# Design review: an antibody Fv against nicotinamide-nucleotide adenylyltransferase

The target, nicotinamide-nucleotide adenylyltransferase: MRIGILIGRFQPLHKGHVEAIAFSLQYSDKLFIVIGSSEKNNQKRNPFTFEERKNMFKLAINFRSMNDKAIKIVPITDAKDHLEWVKSINNTIGDYNVIFTNDELTEKLFKKQNVEVINVPLLDREELSGTEVRKRLELDKDWQDLVMPIVAEYLVKINASDRIKSII

The starting Fv, numbered sequentially along each chain: VH: QVQLQQSGSEMARPGASVKLPCKASGDDFTTGFYHWVKQRHGHGPEWIGNIYIDLDLINYAEKFKNKVTLTVDRSSRTVYMHLSRLTSEDSAVYYCTRWSSEYRGFYWGQGTSLTVSS VL: DILMTQTPLSLPVSLGDQASISCRSSQNLRDAFGVYSLEWYLQRPGQSPKLLIYKGSNRFSGVPDRFSGSGSGTDFTLKISRVEAEDLGIYYCFQYYYLPLTFGGGTKLEIK

Structure prediction before any mutation:
């Protein structure tokens, strides 16, 4: 059984992340989606709560008719250093075989843990980033194109644009 | 086993309103999309809208948004489709359907046949 | 709105014939990994639609292997390698990625 993990902040979930899930499920039997900085919200770089980010995943997974029984969404808080962070992930998830990431620091940390690292061959477009989505949400302009349609409806429902505008 | 129970037949007069039930059993009630589909006799199906109960997220097709309201009764595990200001054009079979990971497909109710006549 | 155009509208066949039904979408339904939010349904008279093919090419559980789905971009095909009497009815393609969700106009499979 191949147990994979996909780690990120997902602030918010965008189309590149959805494609990462689809890719990861082709190469794993079970997938943990690890939402980092899970304790943070209402900040310019972390506007959405863990629950709101989890909800975006639930909507995307269901709307794409993905095997939701193979997916588990877990929170991970920030840690004082990288060792404690990896330890926290290991304690939360237990055994896993592979991590799907394009983040160089994450790759290095998990290679030291004797875990297979697979880069996600995804949409390598500058506009598909959390930073760009948040920037466009603040302007309330052209952000819908970067997320799934159903996630966009949710972001409107929770007043995402106004929230980000109001954060100092 | 996911099941969607609908009423078999409903009758109404023009100008009235009707409330069509879709009762779910055997699955997580609140964590999926419930879709409604209209099919007039001799025509193909038309998507009306959906609801994701846990998040109170509701979407309508444009042509139905002034005709249809989706609501839910959590205690009876029932999604309702309200149709207002009925005309003969509203006479159709109305299906509710839901994706189920266990079933690995959309599970369809048997449909409600609505007849609108004077 | 995404328009789903099916051809032919009616397809008369003899038992054992191969049948082919086409569906064209007005927008590309392919994601970066070739996954399609496209399904094929069979509706027999007096019944609810039954799922045959999901994600463009995957047979639903219990569907005979004589059914196959294929396609890319905007063009999708459902094939039946050997038509049986139980295959009669109206076939619909259906997209569920873009809001509103949309069906094709249908193809009636008839035995001569």
């Amino acid at each position: 059984m191949r147990i994979g993990i996909l780690i990120g902040r997902f602030q918010p979930l965008h189309k590149g992340h959805v494609e990462a899930i689809a890719f990861s499920l082709q190469y794993s039997d079970k997938l943990f989606i690890v939402i980092g900085s899970s304790e943070k919200n209402n900040q310019k770089r972390n506007p959405f709560t863990f629950e709101e980010r989890k909800n975006m995943f639930k909507l995307a997974i269901n709307f794409r008719s993905m095997n939701d029984k193979a997916i588990k969404i877990v929170p991970i808080t920030d840690a004082k250093d990288h060792l404690e962070w990896v330890k926290s992930i290991n304690n939360t998830i237990g055994d896993y075989n592979v991590i799907f990431t394009n983040d160089e620091l994450t790759e290095k940390l998990f290679k030291k843990q004797n875990v297979e690292v697979i880069n996600v061959p995804l949409l390598d477009r500058e506009e598909l980033s959390g930073t760009e989505v948040r920037k466009r949400l603040e302007l309330d302009k052209d952000w819908q194109d970067l997320v799934m349609p159903i996630v966009a409806e949710y972001l409107v429902k929770i007043n995402a644009s106004d929230r980000i505008k109001s954060i100092i | 086993q996911v099941q969607l129970q609908q009423s078999g037949s409903e009758m109404a007069r023009p100008g009235a309103s009707v409330k069509l039930p879709c009762k779910a059993s055997g699955d997580d009630f609140t964590t999926g999309f419930y879709h409604w589909v209209k099919q007039r006799h001799g025509h193909g199906p038309e998507w009306i809208g959906n609801i994701y109960i846990d998040l109170d997220l509701i979407n309508y097709a444009e042509k139905f948004k002034n005709k249809v309201t989706l609501t839910v009764d959590r205690s009876s595990r029932t999604v309702y489709m309200h149709l207002s200001r009925l005309t003969s054009e509203d006479s159709a079979v109305y299906y509710c359907t839901r994706w189920s990971s266990e079933y690995r497909g959309f599970y369809w109710g048997q449909g409600t046949s609505l007849t609108v006549s004077s | 709105d995404i328009l789903m155009t099916q051809t032919p509208l009616s397809l008369p066949v003899s038992l054992g014939d191969q049948a082919s039904i086409s569906c064209r979408s007005s927008q590309n339904l392919r994601d970066a990994f070739g996954v399609y939010s496209l399904e094929w349904y069979l509706q027999r008279p007096g019944q609810s639609p039954k799922l045959l093919i999901y994600k463009g090419s995957n047979r639903f559980s219990g569907v005979p292997d004589r059914f196959s789905g294929s396609g890319s971009g905007t063009d999708f095909t459902l094939k039946i390698s050997r038509v049986e009497a139980e295959d009669l009815g109206i076939y619909y393609c259906f997209q569920y990625y873009y809001l509103p969700l949309t069906f094709g106009g249908g193809t009636k499979l008839e035995i001569k």

Every structure and every effect on binding described here came from computation, not experiment.

## The aromatic contacts around target F63 and F23

In round 1, swapping in heavy-chain T31L, G32K and F33Y left a far weaker predicted binder than the starting design. Heavy-chain F33 had rested against target L59, N62, F63 and I150, while its two CDR-H1 neighbours only grazed N62. The variant could not be placed reliably. Two larger side chains and an added hydroxyl may have crowded this mostly nonpolar patch.

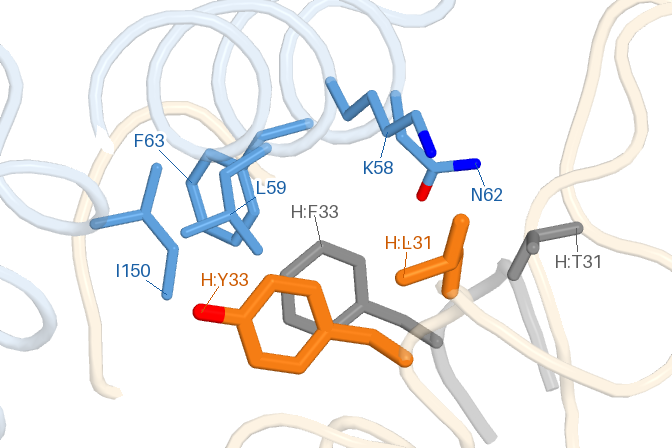
Heavy-chain F33Y and T31L overlaid on the earlier pose, with old side chains gray, new ones orange, and target K58, L59, N62, F63 and I150 blue. Only one of the repeated predictions is pictured each time, with dashes for its possible hydrogen bonds; the text counts only contacts that most of the models share.

In round 2, the predicted interface for heavy-chain Y52F and S101V with light-chain F33Y was far worse than that of the running best, still the starting design. Heavy-chain Y52 had touched target L59, and light-chain F33 had covered target E19, F23 and P121. No dependable pose emerged, but valine cannot make the side-chain hydrogen bond that heavy-chain S101 offered target D68, a plausible cost.

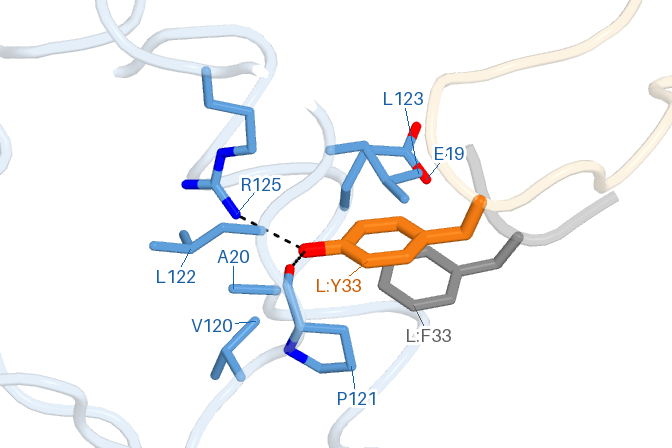
Light-chain F33Y with target E19, A20, P121 and L123.

Round 3 combined heavy-chain Y52F with light-chain Y97W and L99I, which I'd call a predicted winner, and it became the running best. Heavy-chain F52 kept target L59 and added N62. In CDR-L3, W97 and I99 retained their respective partners, target R64 and F63, while the unchanged light-chain Y98 reached target P149. A closer nonpolar fit seemed likely, though no single mutation could take the credit.

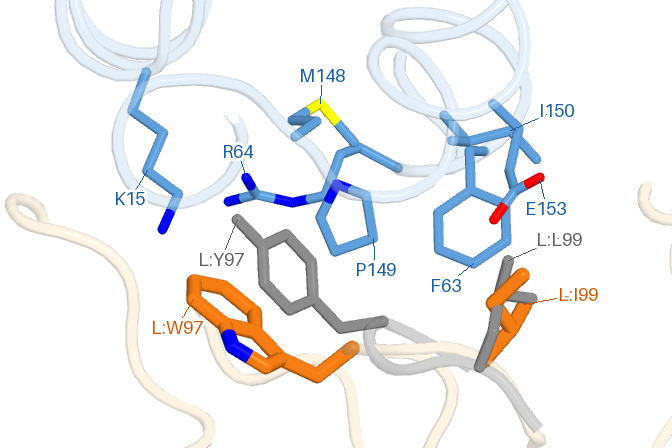
Light-chain Y97W and L99I with target F63, R64, P149 and I150.

For round 4's heavy-chain L57I and W99Y with light-chain F33A, the computed verdict was strongly destabilizing for binding. Heavy-chain L57 had contacted target L59, I150 and E153, and heavy-chain W99 had leaned on target S65. Light-chain F33 had by then spanned target E19, A22, F23, Q26 and P121, a surface far too broad for alanine. The new contacts were uncertain, and the variant was dropped.

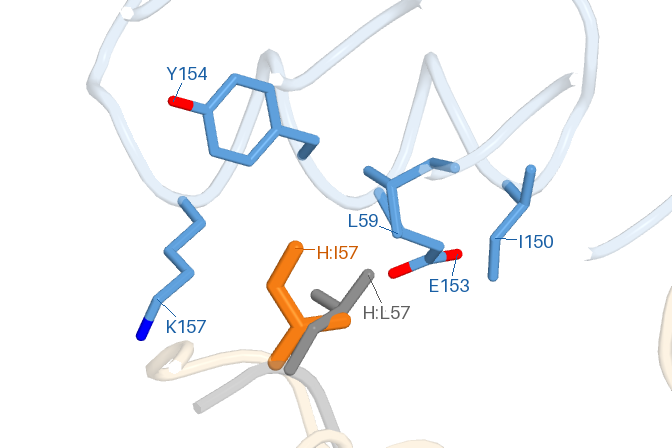
Heavy-chain L57I overlaid on the earlier pose, with target L59, I150, E153, Y154 and K157.

Round 5 predicted that if light-chain A32G, F33Y and Y98L were made, binding would improve, and all three were carried forward. Y33 kept most of the old ring's packing and added hydrogen bonds with target Q26 and the P121 backbone. G32 preserved a backbone hydrogen bond to target E19, and L98 stayed against target P149. Nearby, light-chain W97 gained a backbone hydrogen bond to target R64, while light-chain L101 left target F63. Light-chain F33Y had also featured in round 2, so a losing combination need not condemn each member.

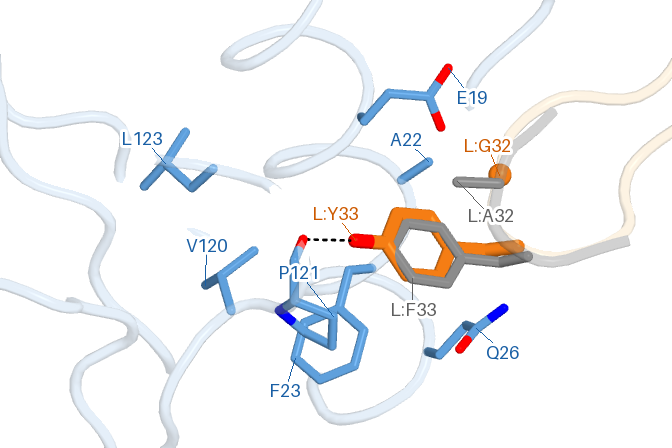
Light-chain F33Y and A32G with target E19, A22, F23, Q26 and P121.

As a result of heavy-chain E102D with light-chain Y33W and K55Y in round 6, much predicted affinity was lost. The tryptophan touched only target F23 and P121, giving up the tyrosine's hydrogen bonds and its packing along target E19, A22 and Q26. The other two positions kept their contacts, which made the bulkier ring the likeliest cause. A salt bridge gained between light-chain D31 and target R64 did not rescue the variant.

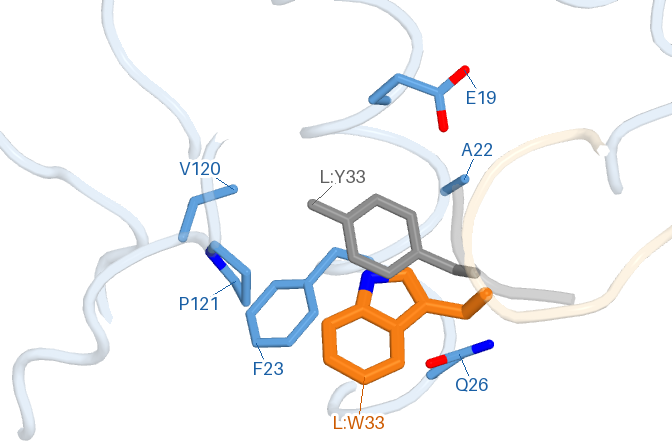
Light-chain Y33W with target E19, A22, F23, Q26 and P121.

## CDR-H2, CDR-L3 and the helix bearing target E153

Swapping in heavy-chain N59H with light-chain G32A and Y96D in round 7 gave a stronger predicted binder and a new running best. Heavy-chain N59 had scarcely reached target E153, whereas histidine both packed against it and hydrogen-bonded to it. The restored light-chain A32 added packing on target E19, and light-chain D96 remained peripheral.

Elsewhere, heavy-chain S101 gained contact with target N67 and hydrogen bonds to the backbones of M66 and D68. Together, the gains apparently outweighed some lost heavy-chain packing on target L59 and I150 and a lost hydrogen bond to target S65.

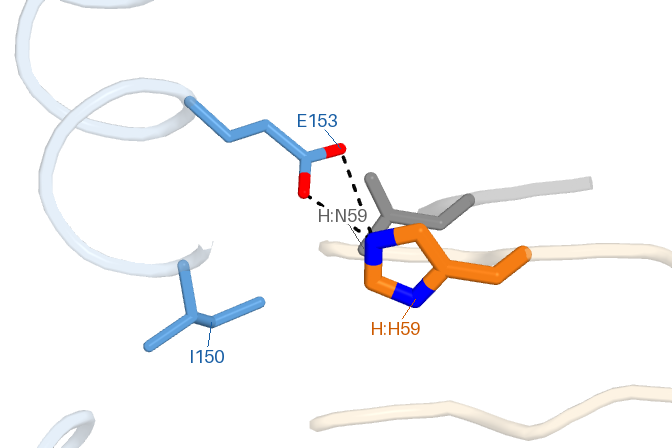
Heavy-chain N59H with target I150 and E153.

In round 8, the modelled interface for heavy-chain F52L, L57E and E102F fell far below that of the running best. L52 no longer reached target K58, F102 let go of target K69, and heavy-chain H59 lost its packing on target E153. E57 did form a salt bridge with target K157, but charge pairs pay a price for shedding water, and this one seemingly could not offset the losses.

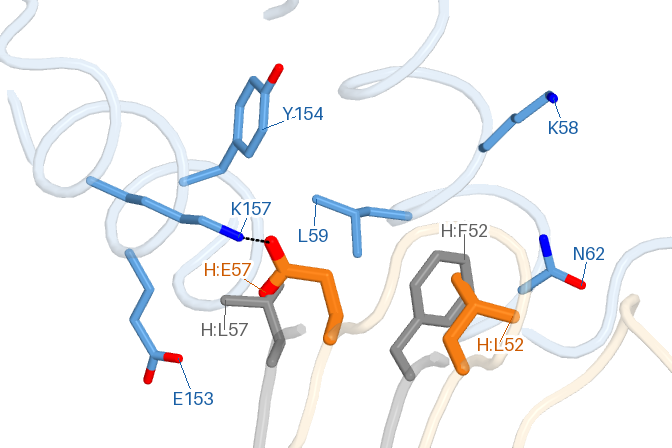
Heavy-chain F52L and L57E with target K58, L59, N62, E153 and K157.

I'd call round 9's heavy-chain D27F with light-chain S37F and I99T roughly neutral for predicted binding, and the running best stood. Heavy-chain F27 found no lasting partner. Light-chain F37 settled against target R64, which serine had only brushed, and light-chain T99 still met target F63, although light-chain L101 no longer did. Small gains and losses may have cancelled.

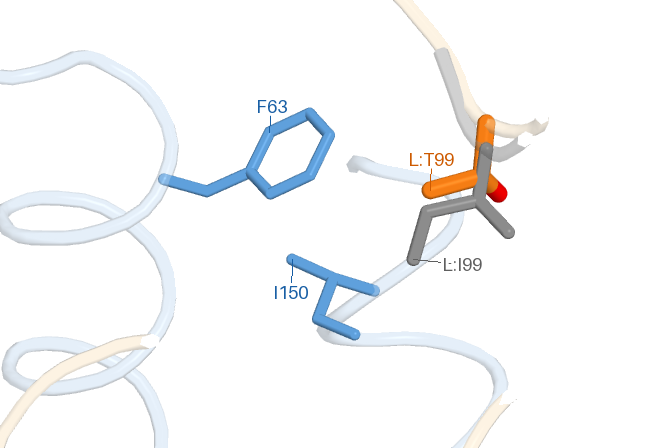
Light-chain I99T with target F63 and I150.

## The helix bearing target L59 and N62

Round 10 introduced heavy-chain L55Y and S101K with light-chain L101P, and the computed verdict was severely destabilizing. Heavy-chain L55 had fitted among target N55, L59 and Y154, heavy-chain S101 had bonded to target M66 and D68, and light-chain L101 had touched target F63. Without a trustworthy pose, crowding by the larger side chains and distortion of CDR-L3 by proline both remained possible.

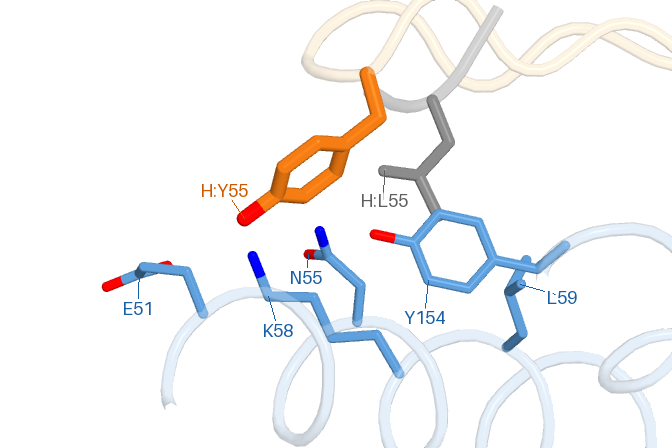
Heavy-chain L55Y overlaid on the earlier pose, with target N55, K58, L59 and Y154.

If round 11's heavy-chain T31P and F33Y with light-chain D31S were made, binding was expected to be badly compromised. Proline gave up the threonine's contact with target K58. Heavy-chain Y33 hydrogen-bonded to the backbone of target L59 but lost I150. Light-chain S31 removed a negative charge close to target E19, which should help in principle, but any benefit was masked.

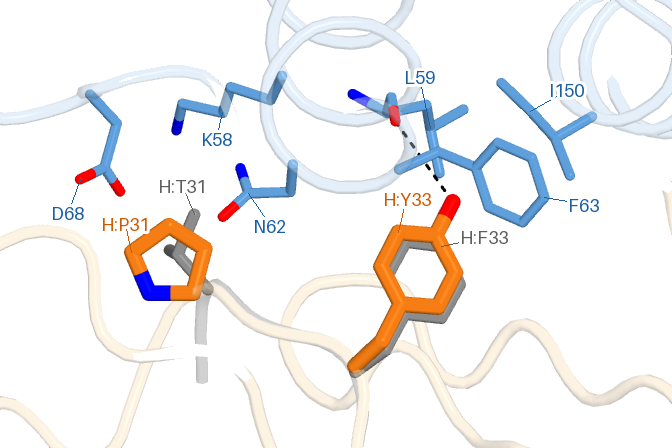
Heavy-chain F33Y and T31P with target K58, L59, N62, F63 and I150.

As a result of heavy-chain D27E, F33Y and D56Q in round 12, predicted affinity was lost. Positions 27 and 56 were marginal before and after, though heavy-chain E102 slipped off target K69. The tyrosine again traded packing on target I150 for a bond to the L59 backbone. With rounds 1 and 11, this suggested that the site preferred phenylalanine, although the mutation was never tested alone.

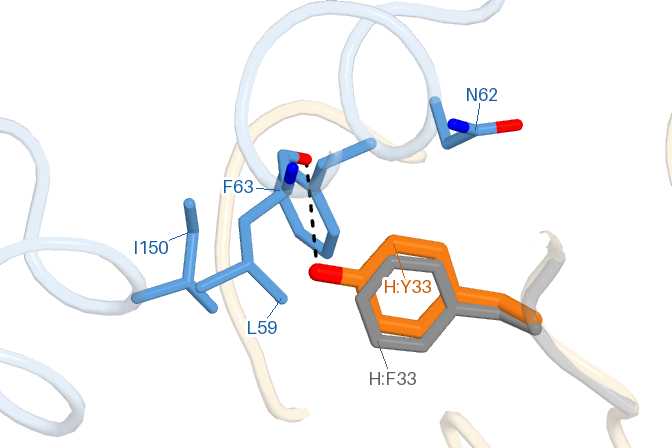
Heavy-chain F33Y with target L59, N62, F63 and I150.

## The target S65–K69 stretch and the CDR-H2 contacts

In round 13, swapping in heavy-chain F52Y and S101D with light-chain L101Y produced a much weaker predicted binder with no reliable pose. Aspartate would put a negative charge where serine had bonded to target D68, so repulsion was a reasonable suspect. The tyrosines might also have disturbed the fit of heavy-chain position 52 against target K58, L59 and N62, or of light-chain position 101 against target F63.

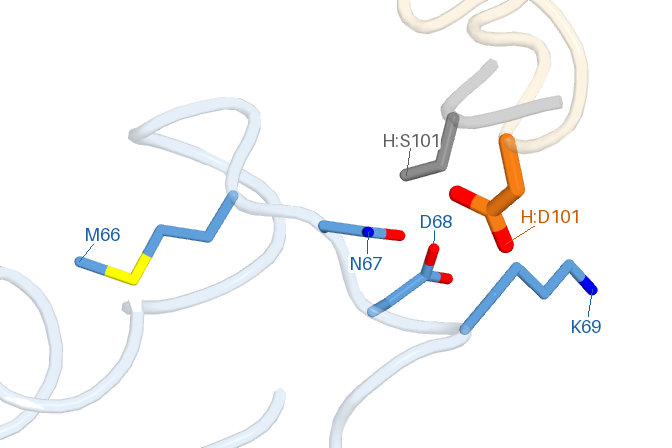
Heavy-chain S101D overlaid on the earlier pose, with target M66, N67, D68 and K69.

The predicted interface for round 14's heavy-chain D54S and L57T with light-chain K55L was far poorer than that of the running best. Heavy-chain D54 had formed a salt bridge with target K58, heavy-chain L57 had rested on target L59, and light-chain K55 had bonded to the backbone of target S65. The new arrangement was unresolved, but serine lacks the charge for that bridge, and a leucine side chain cannot donate a hydrogen bond.

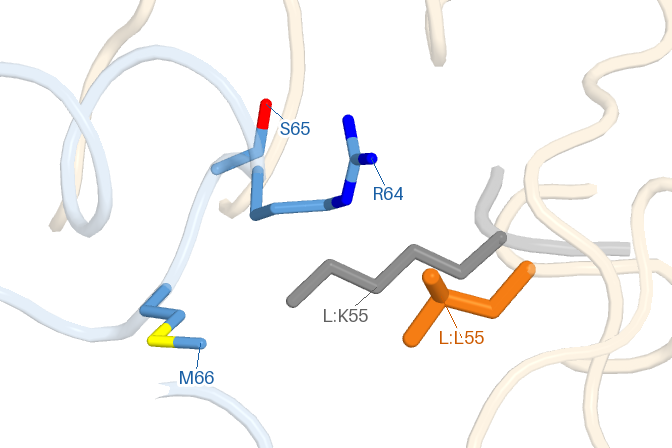
Light-chain K55L overlaid on the earlier pose, with target R64, S65 and M66.

Round 15 combined heavy-chain L55K and W99S with light-chain I99K, which I'd call a predicted loser by a wide margin. Lysines replaced the nonpolar side chains lying against target L59, Y154 and F63, and serine replaced the large ring on target S65. The variant found no convincing placement, perhaps because burying charge on those hydrophobic surfaces was too costly.

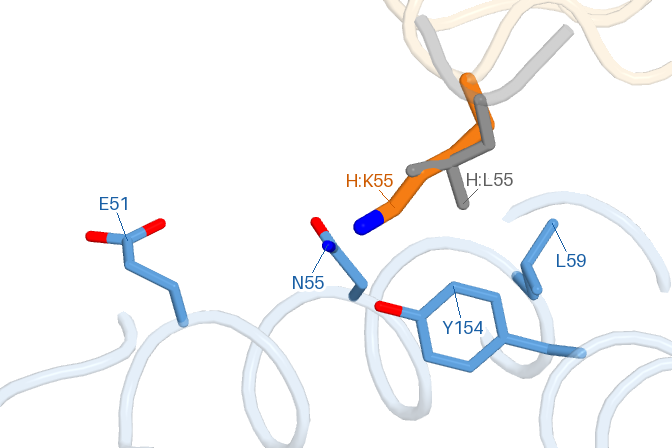
Heavy-chain L55K overlaid on the earlier pose, with target E51, N55, L59 and Y154.

As a result of heavy-chain W99N, S101K and E102S in round 16, predicted affinity dropped sharply. N99 made hydrogen bonds to target S65 and the N62 backbone, and K101 formed a salt bridge with target D68. However, the tryptophan's packing, the original serine's hydrogen bonds and the glutamate's contact with target K69 disappeared. Light-chain K55 also left target S65, and light-chain Y33 left target E19. The new polar contacts appeared a poor substitute for the earlier close fit.

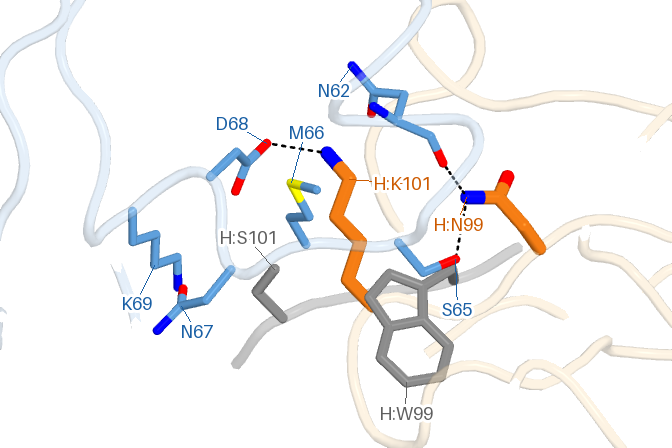
Heavy-chain S101K and W99N with target N62, S65, M66, N67 and D68.

## The interface as a whole

The round 7 design was the best overall, with a confidently modelled interface and far better predicted binding than the start. It carried heavy-chain Y52F and N59H and light-chain F33Y, Y96D, Y97W, Y98L and L99I.

Its sequence: VH: QVQLQQSGSEMARPGASVKLPCKASGDDFTTGFYHWVKQRHGHGPEWIGNIFIDLDLIHYAEKFKNKVTLTVDRSSRTVYMHLSRLTSEDSAVYYCTRWSSEYRGFYWGQGTSLTVSS VL: DILMTQTPLSLPVSLGDQASISCRSSQNLRDAYGVYSLEWYLQRPGQSPKLLIYKGSNRFSGVPDRFSGSGSGTDFTLKISRVEAEDLGIYYCFQDWLIPLTFGGGTKLEIK

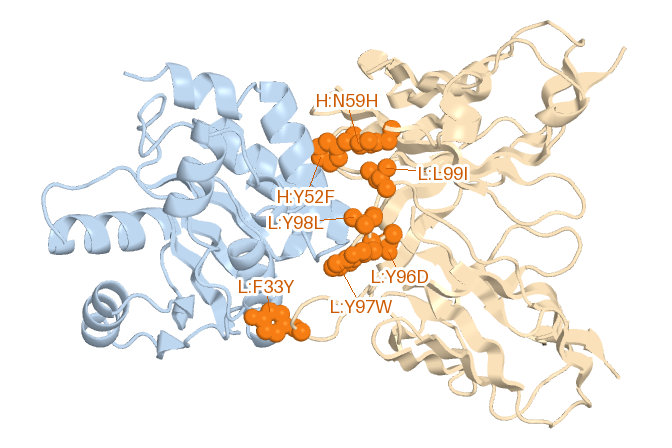
The final complex, with the target pale blue, the binder pale orange and side chains that differ from the start as orange spheres.

Because mutations always came in groups, the preferences at single positions remained inferences. The predictions favored a hydrophobic centre over target L59, F63, P149, I150 and Y154, supplied by heavy-chain F33, F52, L55 and L57 and light-chain L98, I99 and L101, with threonine apparently tolerated at light-chain 99. They also favored large rings at light-chain 97 and heavy-chain 99 against target R64 and S65, and a small light-chain residue 32 beside a tyrosine that could both pack on target F23 and bond to the P121 backbone.

Around that centre, the favored polar contacts were heavy-chain D54 with target K58, heavy-chain H59 with target E153, light-chain K55 with the target S65 backbone, and the small hydroxyl side chain of heavy-chain S101 with target M66 and D68.

The predictions disfavored combinations that put tyrosine at heavy-chain 33, put alanine or tryptophan at light-chain 33, replaced heavy-chain W99 or S101, or added charge to the hydrophobic centre. New hydrogen bonds and salt bridges were not enough by themselves, and the favored designs kept the main packing contacts while adding polar ones.